Q: The target is cytoplasmic dynein light chain 1.

Target sequence: MDQVIVKASDMGDEMQQEVFRIAEEAMREHTLEREIASVIKKEMDSRYGHTWHVIVGRSFGSYVTHEKGKFVYFYVGPLALLVFKT

Starting minibinder: MSLEELKREIADAVARALAVGNDPKYEGYYSSVIFLADDEKQMEEAVEFLEGLLEIARKIGKMEATFIFPYKDENGEVQFKVIEFDSENPNN

Predicted structure:
Amino acid sequence: MDQVIVKASDMGDEMQQEVFRIAEEAMREHTLEREIASVIKKEMDSRYGHTWHVIVGRSFGSYVTHEKGKFVYFYVGPLALLVFKT
Amino acid sequence: MSLEELKREIADAVARALAVGNDPKYEGYYSSVIFLADDEKQMEEAVEFLEGLLEIARKIGKMEATFIFPYKDENGEVQFKVIEFDSENPNN
Repeated sequence: MDQVIVKASDMGDEMQQEVFRIAEEAMREHTLEREIASVIKKEMDSRYGHTWHVIVGRSFGSYVTHEKGKFVYFYVGPLALLVFKT
Repeated sequence: MSLEELKREIADAVARALAVGNDPKYEGYYSSVIFLADDEKQMEEAVEFLEGLLEIARKIGKMEATFIFPYKDENGEVQFKVIEFDSENPNN
């Protein structure tokens, strides 16, 4: 599994590490970007409450307004992941 | 995306981030924006434009936002420029 490279985050360290673990597990079990995003969202909703949003892709723009402390944008290899809560 | 289109997207994003920053419904929320730039030169031009807008935004309202510019370098590898802005923090 490729290393996680954080590009932007206001998320606390413990929660951030949990996001990475969930993402790496999802990526081991799924190849479709939508399925990876769905797994991460469901796990985050379950662990931390509603409502989480996840985007997974190789190249995308975005505009999100999110709860303070609940945003991380990171890469695993060529795959970009955006995880945030509203 | 052309530089002119990217500048338009940046201006819209700053306007929306100001609206959020000054709306009490969104207290405790941040704006985070990812802008796709084709290469380092386009990223640099876009960041210069953004920084000019942020100077104005600091004078006219409250805003907390992060602006992220992924781009491809000369080797085709993805790089990032990140601009963190808080209108109430004199250091940015």

A: All structures and binding outcomes here are computed predictions, not measurements.

Q: What does the binder swap S31->H do?

A: It is predicted to weaken binding greatly. Serine lies against target Y63 and hydrogen-bonds to it, while histidine leaves the binder without a reliable placement, perhaps for lack of room.

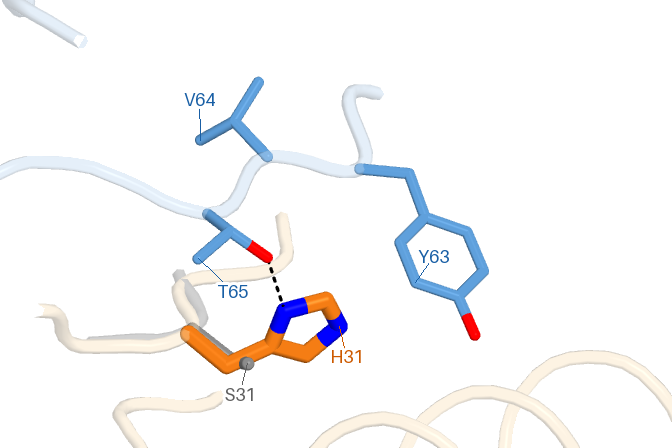
S31->H, with the old side chain gray, the new one orange, and target Y63, V64 and T65 blue. Here and below, any dashes link polar atoms that lie close in one sampled model; a bond that most other predictions lack is treated as absent in the text.

Q: And I34->Q?

A: The prediction is severely deleterious. Isoleucine touches target G61, S62 and Y73 and pairs backbones with S62. No convincing complex emerges with glutamine, suggesting this patch prefers a nonpolar group.

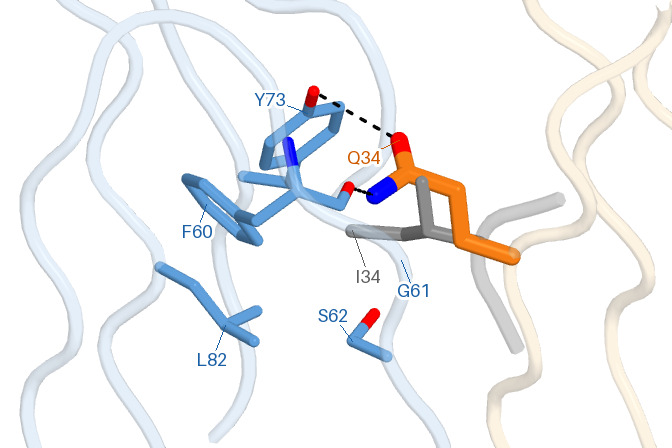
I34->Q beside target G61, S62 and Y73.

Q: How about A17->K, in the first helix?

A: It is predicted to be very damaging. Alanine's backbone hydrogen-bonds to target Y63, an approach that may be too close for lysine. The mutant's docking is uncertain.

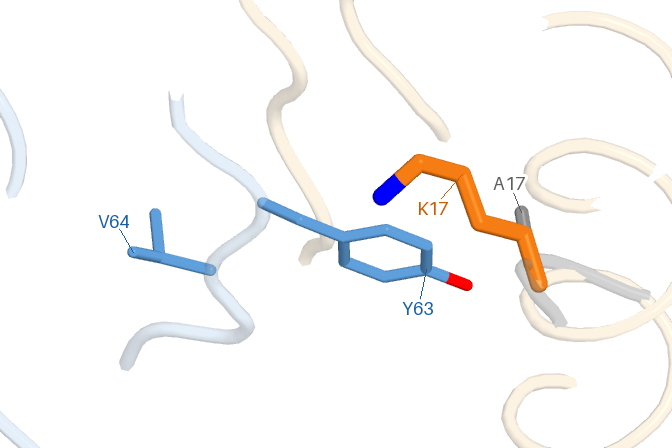
A17->K near target Y63 and V64.

Q: What happens with Y30->E/I34->N?

A: Binding is predicted to weaken. Glutamate keeps tyrosine's backbone pairing with target H66 and contact with H66 and K68, but loses the K68 hydrogen bond and sits near the target's negative D10. Asparagine keeps the pairing with target S62, loses G61, and trades nonpolar contact with Y73 for a hydrogen bond. Either swap could be responsible.

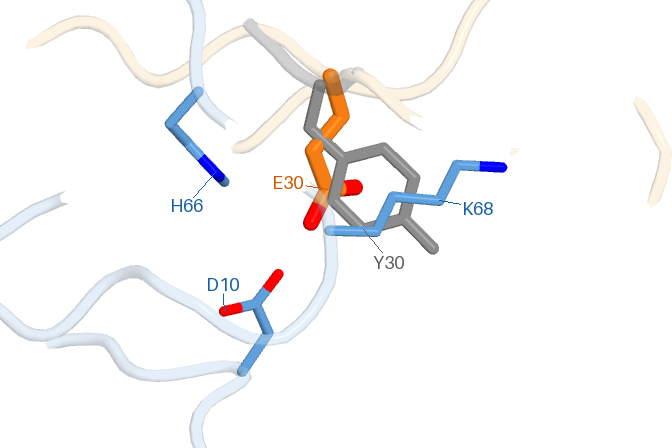
Y30->E with target D10, H66 and K68.

Q: And A17->L/V33->D?

A: The pair is predicted to be highly deleterious. Both original residues meet target Y63, and the mutant has no dependable bound structure. Crowding from leucine or a charge against the aromatic ring could explain it.

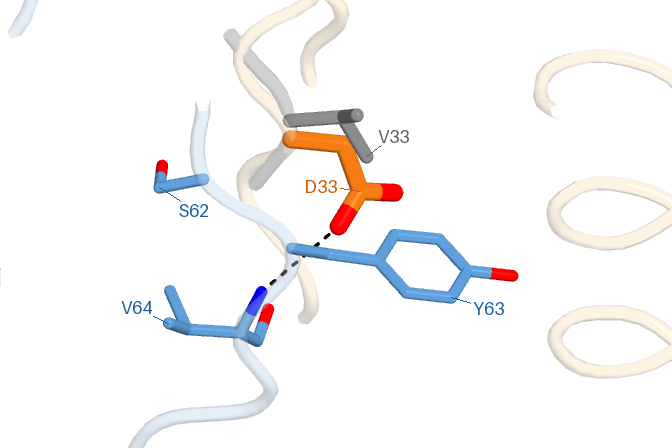
V33->D beside target S62, Y63 and V64.

Q: What about L36->H?

A: Predicted binding weakens sharply. Leucine rests against target F60, a hydrophobic match that the more polar histidine may not reproduce, though its own contacts cannot be trusted.

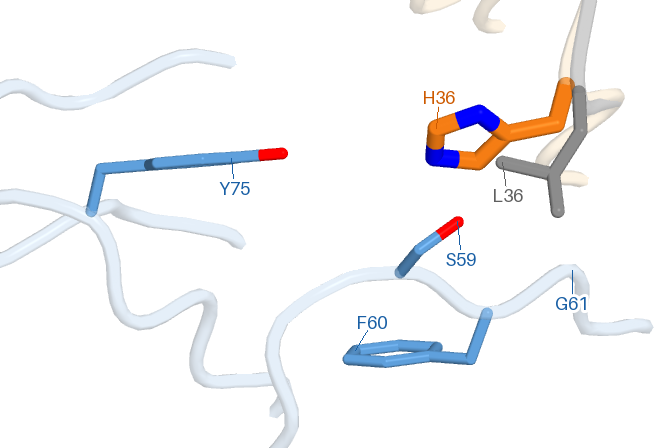
L36->H near target S59, F60, G61 and Y75.

Q: How does S31->Y fare?

A: It is predicted to be very damaging, and the binder's placement becomes unclear. Like histidine, tyrosine probably outgrows serine's space beside target Y63.

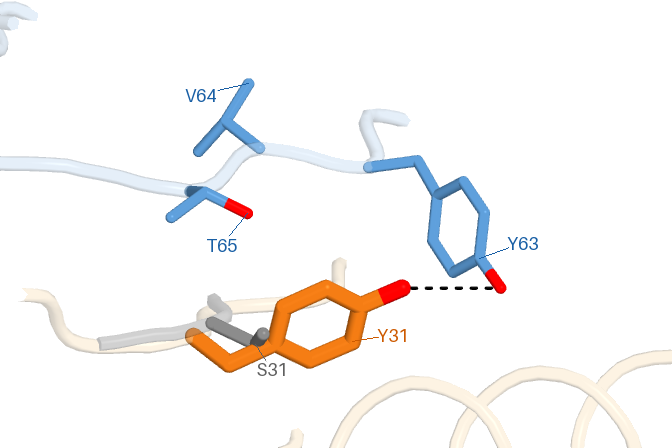
S31->Y with target Y63, V64 and T65.

Q: And next door, S32->H?

A: This is predicted to be neutral. Histidine preserves serine's backbone pairing with target V64, hydrogen bond to H66 and contact with F71, so there seems to be room. Binder S31 gains a hydrogen bond to target T65, but the starting design remains the current lead.

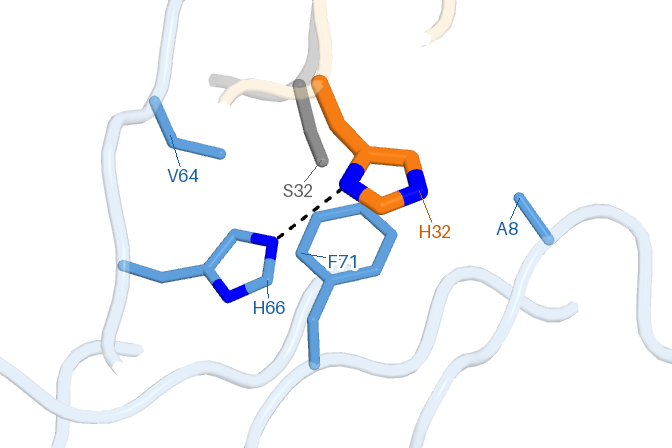
S32->H among target A8, V64, H66 and F71.

Q: What does A17->L/Y29->F do?

A: It is predicted to weaken binding drastically, leaving no credible complex. Binder Y29 normally nestles against target T65, H66, E67 and T86. Losing its hydroxyl may matter, but phenylalanine keeps the ring, so leucine near target Y63 is the likelier cause.

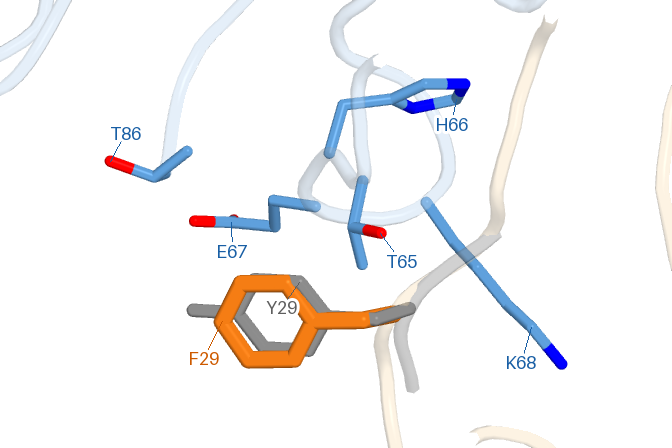
Y29->F beside target T65, H66, E67 and T86.

Q: And A17->F alone?

A: The predicted damage is large, with no reliable docking. Every larger residue tried here accompanies a steep loss, suggesting that the helix needs a small one to approach target Y63.

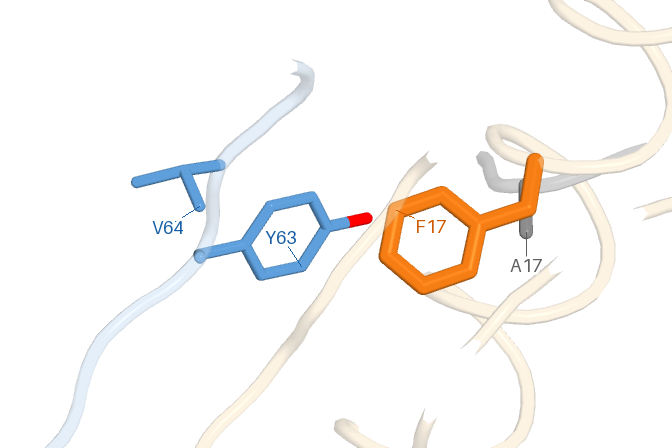
A17->F near target Y63 and V64.

Q: What about G28->A/V78->A?

A: That mutant is predicted to be deleterious. In the binder's loop, A28 keeps the backbone hydrogen bond with target K68, and E27 adds a bond to that lysine. In the third strand, A78 loses valine's contact with target Y75. That may be the cost, though the swaps are not separated.

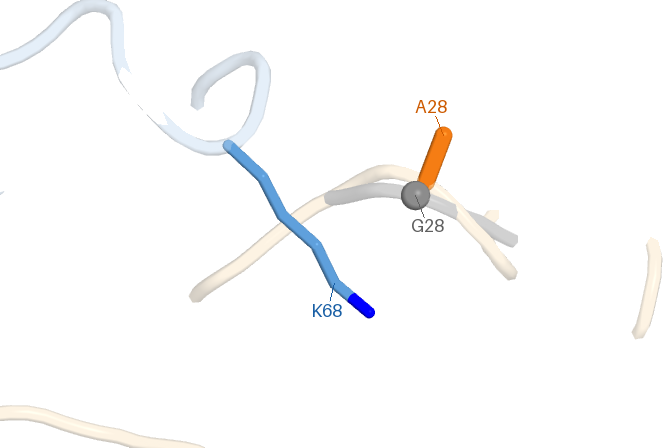
G28->A next to target K68.

Q: How does T66->R/N92->Q turn out?

A: It is predicted to be advantageous and becomes the current lead. Neither original residue steadily touches the target, nor does Q92. From the binder's second strand, R66 forms a salt bridge with target D10 and leans on F71. Its reach and positive charge plausibly explain the gain, although it is not tested alone.

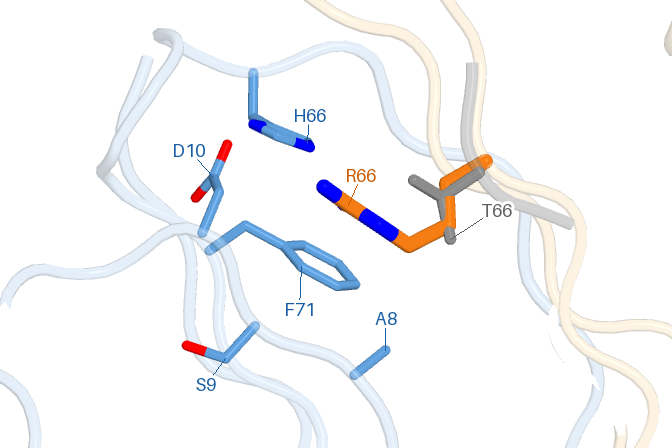
T66->R with target D10, H66 and F71.

Q: On that lead, what does S32->Q/I34->R do?

A: Binding is predicted to weaken greatly. The original residues pair backbones with target V64 and S62, whereas the mutant cannot be placed with confidence. Since position 32 tolerates histidine, suspicion falls on arginine, which puts a charge where isoleucine meets target G61, Y73 and L82.

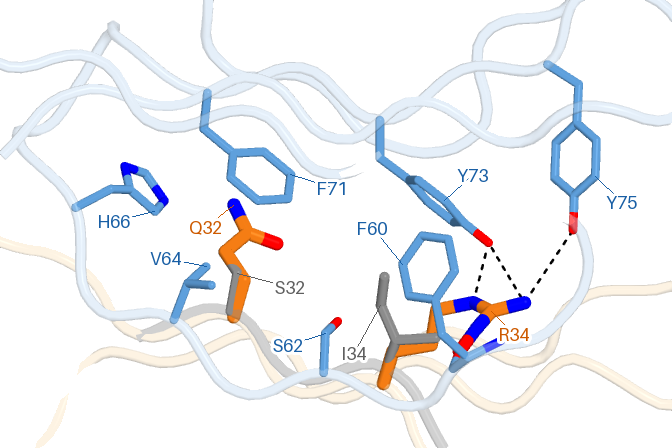
S32->Q/I34->R with target S62, V64, H66, F71 and Y73.

Q: And P70->F, in the second strand?

A: It is predicted to be strongly deleterious. Proline only grazes target Y73 and Y75. Phenylalanine settles against Y75, and binder L36 gains contact with target G61, so the contacts do not explain the loss.

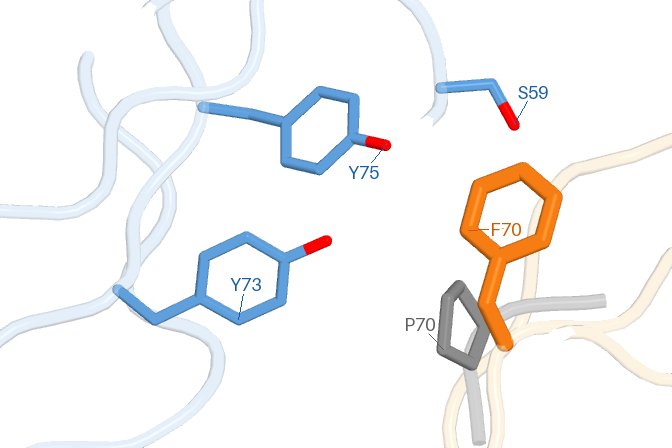
P70->F near target S59, Y73 and Y75.

Q: What about Y30->E by itself?

A: This swap is predicted to strengthen binding and joins the current lead. Glutamate retains the backbone pairing with target H66 and contact with H66 and K68, while binder E64 gains contact with K68. Target K68 and binder R66 may offset the repulsion from target D10. The earlier loss with Y30->E/I34->N could therefore reflect either the asparagine or the absence of R66.

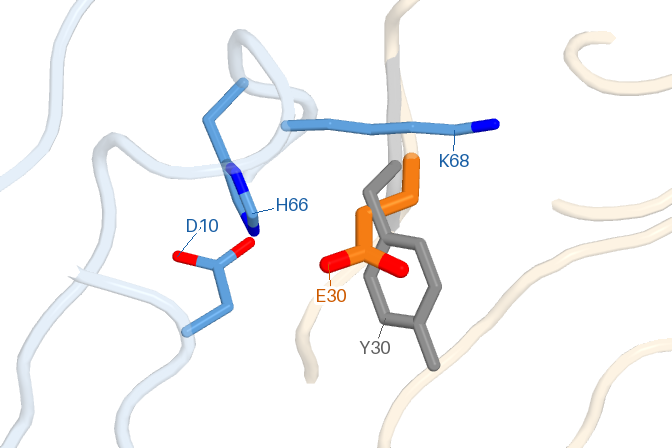
Y30->E beside target D10, H66 and K68.

Q: How does S31->H behave in this background?

A: Again it is predicted to be very damaging. Serine engages only target Y63, while histidine touches and hydrogen-bonds to both Y63 and T65. However, binder Y26 loses its contact with T65, hinting that the extra bulk disturbs the surrounding fit.

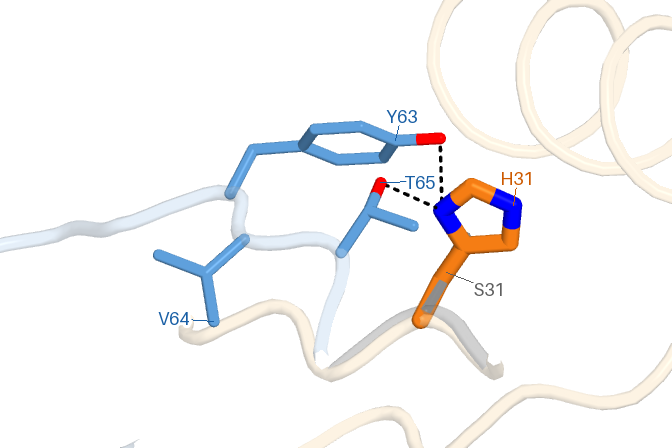
S31->H with target Y63, V64 and T65.

Q: And P70->K?

A: It is predicted to be beneficial and enters the current lead. Where proline merely brushes target Y73, lysine hydrogen-bonds to target S59, Y75 and the backbone of R58. Binder V20 also replaces Y26 against target T65. A flexible chain with a hydrogen-bonding tip apparently suits these polar groups better than phenylalanine's ring.

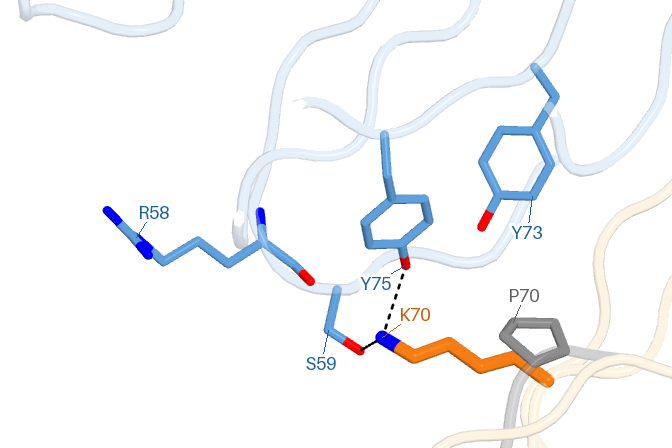
P70->K among target R58, S59, Y73 and Y75.

Q: What does L36->E do?

A: Predicted binding is much weaker. Glutamate gives up leucine's contact with target F60 and hydrogen-bonds to target S59, which loses its bond to binder K70. Together with the histidine result, this suggests that position 36 needs a hydrophobic residue.

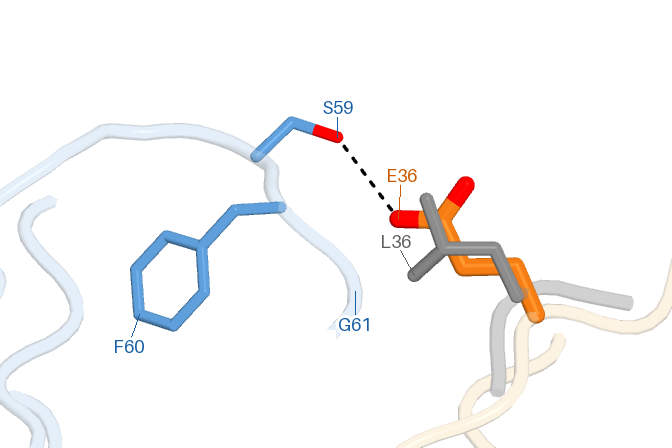
L36->E beside target S59, F60 and G61.

Q: Which design is best overall?

A: The one carrying Y30->E/T66->R/P70->K/N92->Q, predicted to bind far better than the start, with a confidently modelled interface.

Final sequence: MSLEELKREIADAVARALAVGNDPKYEGYESSVIFLADDEKQMEEAVEFLEGLLEIARKIGKMEARFIFKYKDENGEVQFKVIEFDSENPNQ

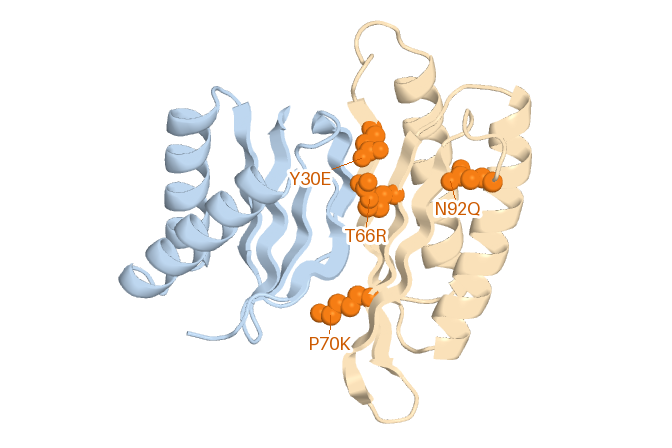
The final complex, with the target pale blue, the binder pale orange and the changed side chains as orange spheres.

Q: What does this target want from a binder?

A: The predictions favor a strand whose positions 30, 32 and 34 pair backbones with target H66, V64 and S62. Around it, they favor hydrophobic side chains against the target's aromatics: I34 at Y73, L36 at F60 and V33 at Y63. Binder Y29, I68 and F80 extend the contact surface, though the last two are untested. Near target Y63, they favor keeping binder A17 and S31 small, even though S31 is not among the final contacts. Position 32 accepts serine or histidine.

At the edges, they favor lysine at 70 for hydrogen bonding and glutamate at 30 in a binder carrying R66. That arginine's role is less certain, since its salt bridge is not among the final contacts either. They disfavor bulk at 17 and 31, polar or charged residues at 34 and 36, and phenylalanine at 70.